Our starting design is a nanobody that sits against a pyocin immunity protein from Vibrionaceae, with its CDR3 lying across the target's strands and its CDR1 meeting the target's loops.

Here is the target: MNYLDFIGCTYQDLVKNPKFAALITGNVPSTMDGYTEEFYIRTFDNGLEFQFDANSSVLKLIVATNPNFFMGDLKNISSKELVHQMMGKPVESMLEKKVPVLGVVGAWDKYKSVNGHAIQVLYEVGSAKVKSVFYR

And here is the starting binder: EVQLVESGGGLVQPGGSLTLSCAASGSNFRIYAMAWYRQAPGKKRELVAGISSRGNPYYMDSVKGRFTISRDNAKNSVYLQMNSLRAEDTAVYYCAAIRFDRIGTVYEYWGQGTLVTVSS

A model of the two together, with the target as the first chain:
Amino acid sequence: MNYLDFIGCTYQDLVKNPKFAALITGNVPSTMDGYTEEFYIRTFDNGLEFQFDANSSVLKLIVATNPNFFMGDLKNISSKELVHQMMGKPVESMLEKKVPVLGVVGAWDKYKSVNGHAIQVLYEVGSAKVKSVFYR
Amino acid sequence: EVQLVESGGGLVQPGGSLTLSCAASGSNFRIYAMAWYRQAPGKKRELVAGISSRGNPYYMDSVKGRFTISRDNAKNSVYLQMNSLRAEDTAVYYCAAIRFDRIGTVYEYWGQGTLVTVSS
Repeated sequence: MNYLDFIGCTYQDLVKNPKFAALITGNVPSTMDGYTEEFYIRTFDNGLEFQFDANSSVLKLIVATNPNFFMGDLKNISSKELVHQMMGKPVESMLEKKVPVLGVVGAWDKYKSVNGHAIQVLYEVGSAKVKSVFYR
Repeated sequence: EVQLVESGGGLVQPGGSLTLSCAASGSNFRIYAMAWYRQAPGKKRELVAGISSRGNPYYMDSVKGRFTISRDNAKNSVYLQMNSLRAEDTAVYYCAAIRFDRIGTVYEYWGQGTLVTVSS
């Protein structure tokens, strides 16, 4: 299932979409304390998270943390080596970076899909294991 | 984007005290870690103290016990109380707002700086 077509749709329209409604059945939108610019909703199985702009209600980001929910060539891929093998050379990368006060930021690779969506693969701190994949 | 304006710098005698303030404007101050850096003439900019978005402070050894960092999320402000000032504390002090987003992008914003001179 390719959920990238949901990006740019409003929450109000998506809840009327049968595919989206089936994914979020029983769940309600949530916010994080101090994060007033966004709200999110997770799928029933917590495999995907949909993050919306609070003012426009437009879907801006899809977060996947379980490899079973990674899309396309990344499906079930959980290591940096396999990401590079399947996706090729990233259009942009960052090495693991120590930031004073905040701690360590994991490495990431950025790709673009055929439709121009950004695909960002974030790796665990201290390993080559995939932590999350972000679609926007 | 966050805009930062420092104030409270000035001339002070050794052993004296100053309070630096940093007012933030723009989006969502509460999610940023805040830090004070300083840069003495001819030296690299160095971290002095930091405070996480949750209010946990951190100090460099050279200032620990003399400086106190605090934040007031209601006023979008961070403060550096500097006591027992020494000549080596003379520097331009910069306020910084720093965070990661969930995709690993680092956002870092800086104020213009405020001069602290500790005259002997």

Numbering runs sequentially along each chain, with no antibody scheme. The binder's Ala33, Ile98, Phe100 and Val106 gather around a hydrophobic stretch of the target made of Val99, Val101, Leu102 and Val105. The binder's Arg102 forms a salt bridge with target Glu49, and the backbone just after it hydrogen-bonds to target Gln120 and Trp108. Every structure and binding effect we discuss is computed, not measured. Each step alters the best design so far, which we call the parent.

We begin with lysine in place of Ser27 and valine in place of Thr105, a pair predicted to diminish binding. The original residues only graze target Glu37 and Trp108, respectively. The variant cannot be placed reliably on the target, so we cannot see what goes wrong or which swap is responsible. The parent stays.

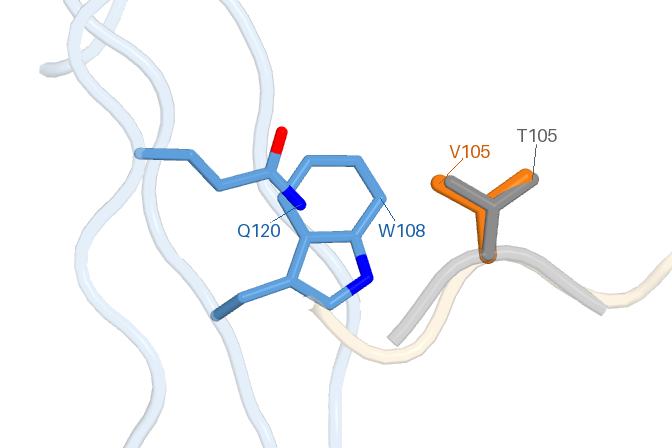
Valine in place of Thr105, laid onto the parent's pose, with the old side chain gray, the new one orange, and target Trp108 and Gln120 blue. Only one of the repeated predictions is pictured each time, with dashes for its possible hydrogen bonds; the discussion ignores those that don't recur across predictions.

Next comes phenylalanine in place of Ile31, in CDR1, which is predicted to be harmless. Isoleucine rests against target Tyr35, and the ring reaches Gly34 as well. Meanwhile, binder Asn28 loses its hydrogen bond to that glycine's backbone. Gain and loss may cancel, and the swap is not kept.

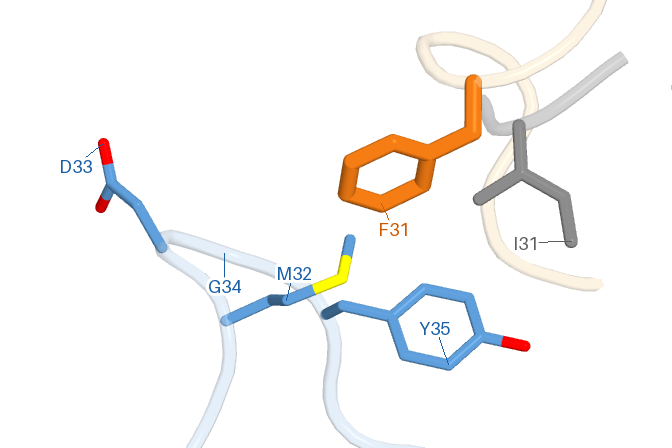
Phenylalanine in place of Ile31, beside target Met32, Asp33, Gly34 and Tyr35.

In CDR3, valine in place of Ile103 together with tyrosine in place of Thr105 is expected to reduce affinity. The parent's Ile103 lies against target Leu61, Gln120 and Phe134. This step shortens that side chain and adds a large ring close by, but with no trustworthy pose we cannot say what either does. Both are dropped.

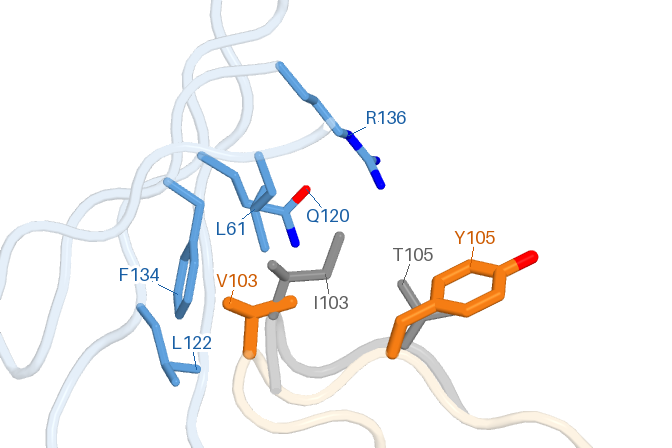
Valine in place of Ile103 and tyrosine in place of Thr105, overlaid on the parent's pose near target Leu61, Gln120 and Phe134.

Glutamate in place of Gly104 is predicted to be harmful. This glycine supplies the backbone hydrogen bond to target Trp108, and the variant has no dependable pose. Glycine fits tight spaces and adopts backbone angles that other residues find difficult, so either property may matter here.

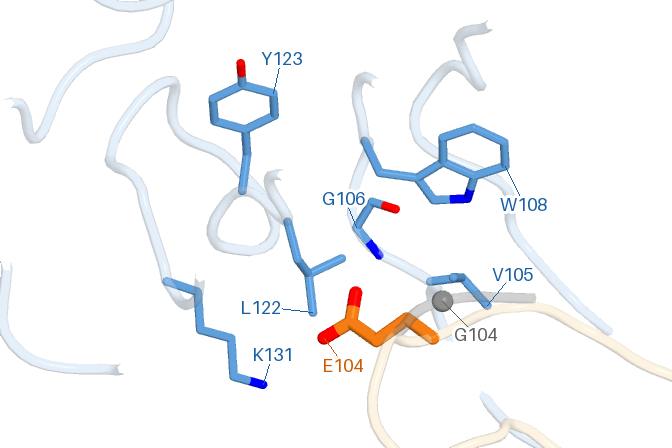
Glutamate in place of Gly104, overlaid on the parent's pose near target Val105, Trp108 and Leu122.

With proline in place of Gly104, the same parent is predicted to bind more weakly, and its placement becomes uncertain. Proline restricts the backbone and has no amide hydrogen to donate. Since two such different replacements both fare worse, the likely common cause is the loss of glycine itself. Gly104 stays.

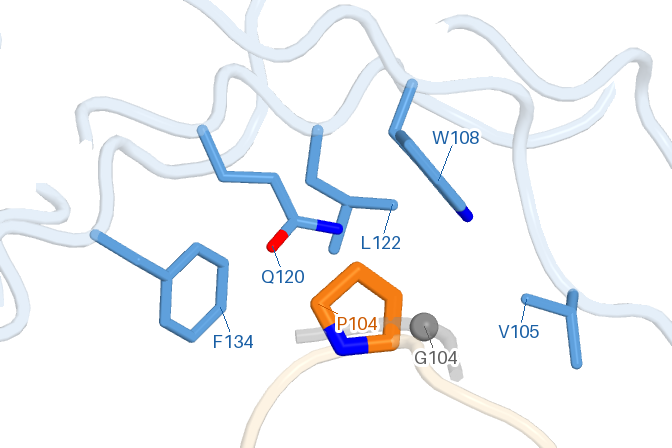
Proline in place of Gly104, with target Trp108, Gln120 and Leu122.

Now we put threonine in place of Ile103, and this is predicted to boost binding. Threonine keeps the backbone hydrogen bond to target Gln120 and the contact with Phe134, but gives up packing against Leu61 and Gln120. Binder Asn28 also loses its bond to target Gly34. A smaller, more polar side chain may suit a site bordered by glutamine, though the contacts alone do not explain the gain. This variant becomes the parent.

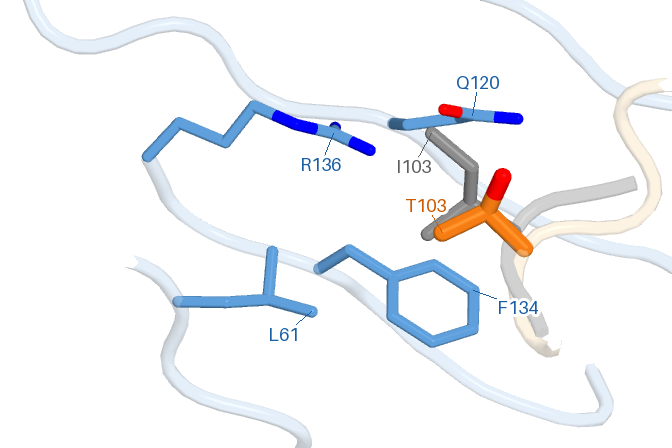
Threonine in place of Ile103, among target Leu61, Gln120, Phe134 and Arg136.

Histidine in place of Gly104, combined with methionine in place of Val106, is expected to reduce affinity. In the parent, the glycine bonds to target Trp108 and the valine nestles against target Val99 and Val105. No reliable arrangement emerges for the variant, and we set it aside. The result fits a need for glycine, although methionine could share the blame.

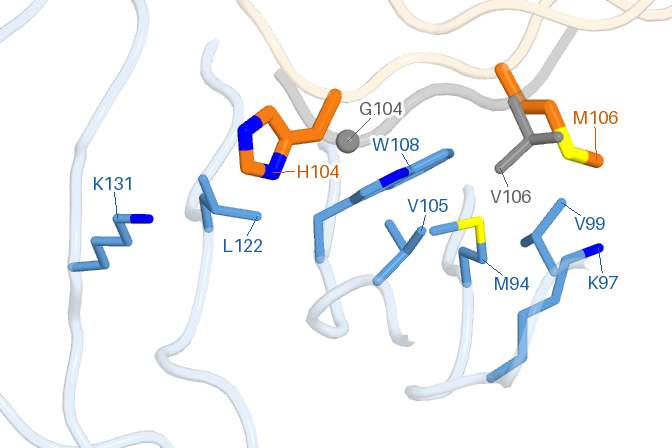
Histidine in place of Gly104 and methionine in place of Val106, near target Val99, Val105 and Trp108.

Asparagine in place of Arg99 is predicted to leave binding about the same. The arginine only brushes target Leu102, whereas asparagine hydrogen-bonds to target Tyr35. However, binder Arg102 now sits close to target Arg42, and repulsion between those positive charges may offset the new bond. We keep the parent.

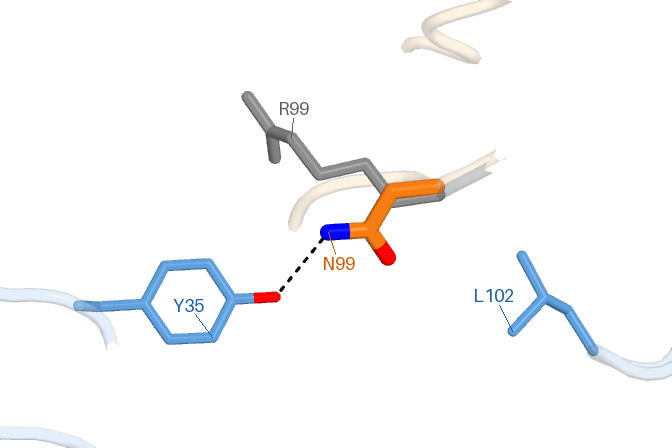
Asparagine in place of Arg99, with target Tyr35 and Leu102.

What about tryptophan in place of both Arg99 and Glu108? Expected affinity hardly moves. The ring at 99 just skims target Tyr35 and Leu102, while the one at 108 leans on target Pro100, where glutamate had no lasting contact. In CDR1, Asn28 gains contact with target Tyr35 as Ile31 loses target Gly34. The added bulk brings no clear benefit, and neither swap goes forward.

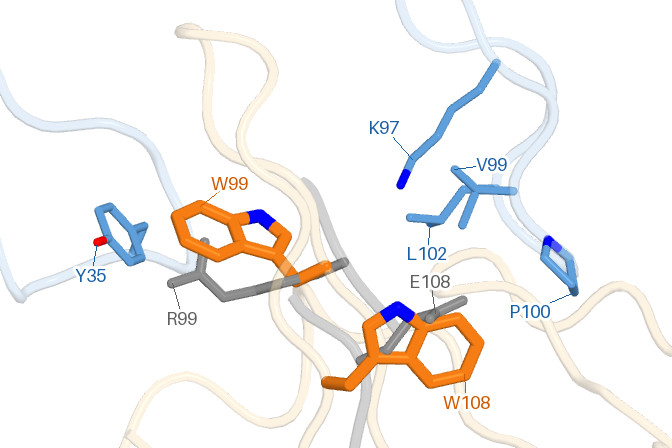
Tryptophan in place of both Arg99 and Glu108, near target Tyr35, Pro100 and Leu102.

Over in CDR2, threonine in place of Ser52 is expected to enhance affinity. Both residues make only glancing contact with target Val101, but that valine changes partners, leaving binder Ala33 and meeting Leu47 of the binder's framework. The extra methyl group may act indirectly, by shifting how the target's loop is seated. Thr52 joins Thr103 in the parent.

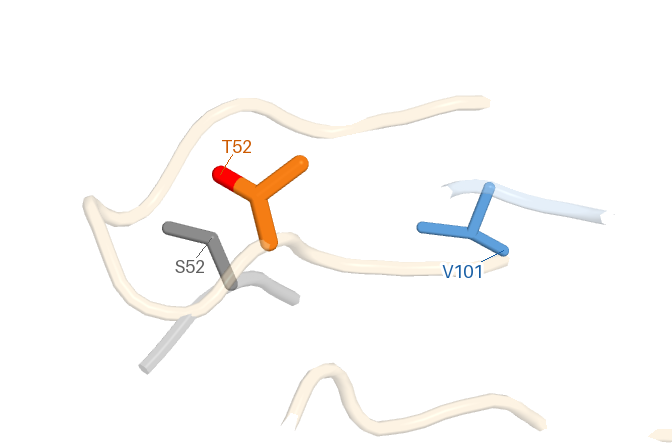
Threonine in place of Ser52, beside target Val101.

Isoleucine in place of both Arg99 and Phe100 is predicted to be helpful. Position 99 remains at the fringe, brushing target Tyr35 and Leu102. Ile100 keeps the phenylalanine's contacts with target Leu102 and Val105 and adds Val99, while binder Ala33 regains target Val101. A branched aliphatic side chain may mesh better with these similar target residues, but neither swap is tested alone, so the credit belongs to the pair. Both enter the parent.

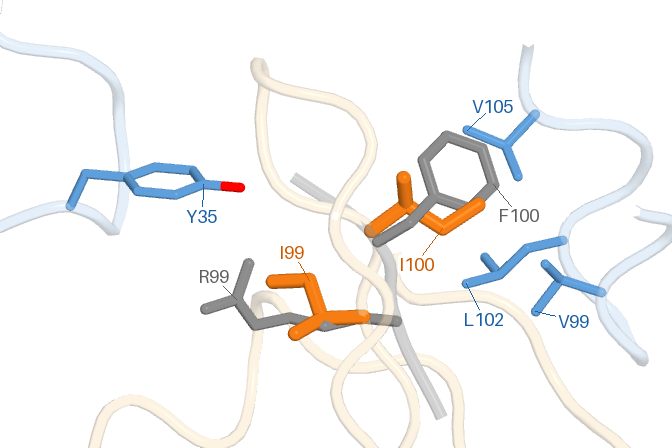
Isoleucine in place of both Arg99 and Phe100, with target Tyr35, Val99, Leu102 and Val105.

Putting isoleucine in place of Gly50 is predicted to diminish binding. Glycine scarcely reaches target Val101, and isoleucine presses against both Val101 and Leu102. Yet those two target residues lose their contacts with binder Ala33 and Ile100, respectively. The new side chain seems to displace packing that was already useful, and we retain the glycine.

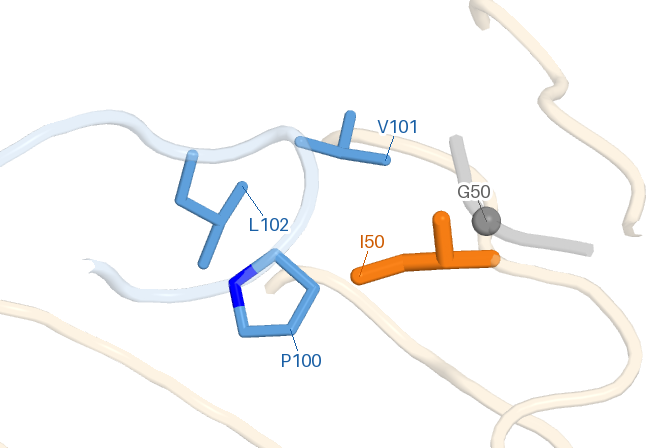
Isoleucine in place of Gly50, near target Pro100, Val101 and Leu102.

Tryptophan in place of Ile98 is expected to reduce affinity sharply. Isoleucine rests on target Leu102. Tryptophan keeps that contact and adds target Val99 and Pro100, and binder Thr103 even gains a hydrogen bond to target Gln120. These contacts do not account for so large a setback. Perhaps the bulky ring fits only with strain. The parent is unchanged.

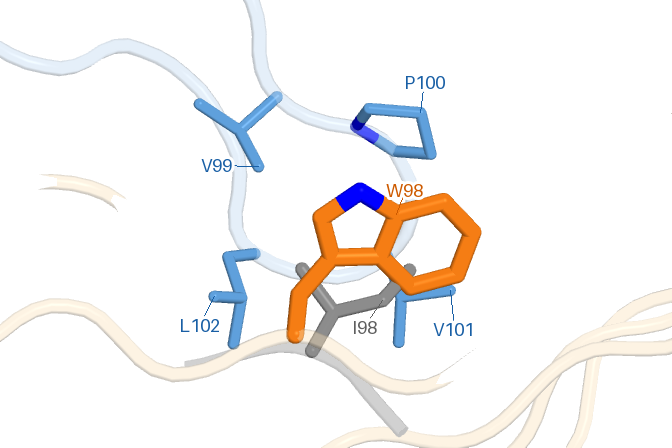
Tryptophan in place of Ile98, with target Val99, Pro100, Val101 and Leu102.

Back in CDR1, glutamate in place of Asn28 is predicted to be harmless. In the current parent, the asparagine hydrogen-bonds to target Thr36, while glutamate merely grazes target Gly34 and Thr36. That bond apparently contributes little, perhaps because water can satisfy the same groups. With no clear gain, Asn28 stays.

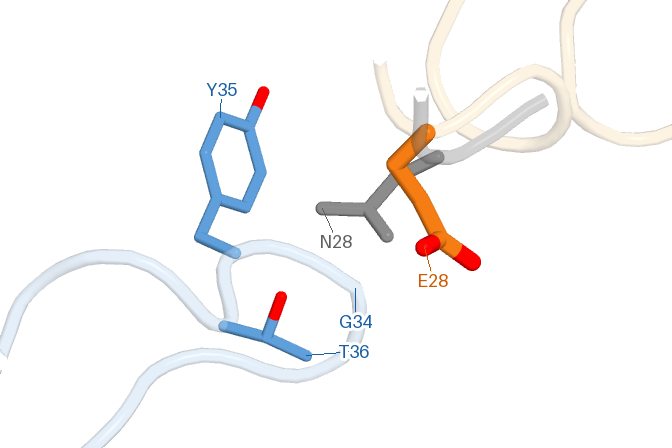
Glutamate in place of Asn28, beside target Gly34, Tyr35 and Thr36.

Phenylalanine in place of Ala33, along with tyrosine in place of Thr103, is predicted to be harmful. Phenylalanine meets the same target residues as alanine, Val101 and Leu102. Tyrosine still touches target Phe134, reaches Val63 and Glu49, and hydrogen-bonds to that glutamate, while its backbone bonds to target Lys131 instead of Gln120.

The rest of CDR3 rearranges too. Binder Val106 picks up target Met94 and Val105, and binder Tyr107 bonds to target Arg136. But target Val99 loses both Ile100 and Val106 of the binder, and binder Gly104 loses its bond to target Trp108. The new contacts seem a poor trade for the old, though we cannot separate the two swaps. Neither is kept.

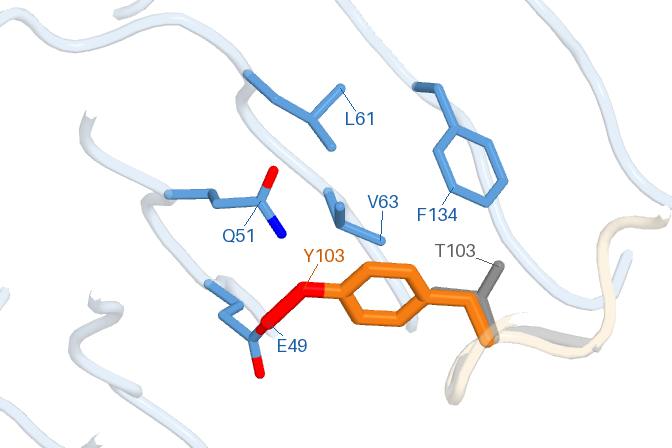
Tyrosine in place of Thr103, with the parent laid onto the new pose, near target Glu49, Val63 and Phe134.

The best design of the series therefore carries threonine in place of Ser52 and Ile103, and isoleucine in place of Arg99 and Phe100. It is predicted to bind far better than the start, with moderate confidence in the modelled interface.

Its sequence is: EVQLVESGGGLVQPGGSLTLSCAASGSNFRIYAMAWYRQAPGKKRELVAGITSRGNPYYMDSVKGRFTISRDNAKNSVYLQMNSLRAEDTAVYYCAAIIIDRTGTVYEYWGQGTLVTVSS

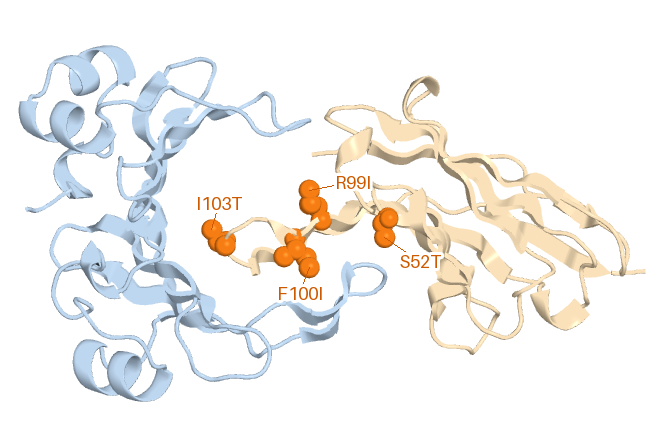
The whole final complex, with the target pale blue, the binder pale orange, and side chains that differ from the start as orange spheres.

So what does this target want from a binder? Around the target's Val99, Val101, Leu102 and Val105, the predictions favor aliphatic side chains of modest size: the binder's Ala33, Leu47, Ile98, Ile100 and Val106, with Thr52 and Ile99 at the margins. On the strands, they favor binder Arg102 paired with target Glu49, a small threonine at 103 against target Phe134, and glycine at 104, with backbone hydrogen bonds to target Gln120 and Trp108. In CDR1, Arg30 forms a salt bridge with target Asp33, although neither salt bridge is tested by a swap. Binder positions 28, 31, 99 and 108 appear more forgiving.

The predictions argue against replacing binder Gly104, against adding bulk at Gly50, and above all against tryptophan in place of Ile98. Changes to binder Thr105, and rings at 33 and 103, also deserve caution, though they appear only in paired swaps. On this surface, the predictions favor a compact fit that preserves the existing packing and backbone bonds over larger side chains that simply touch more of the target.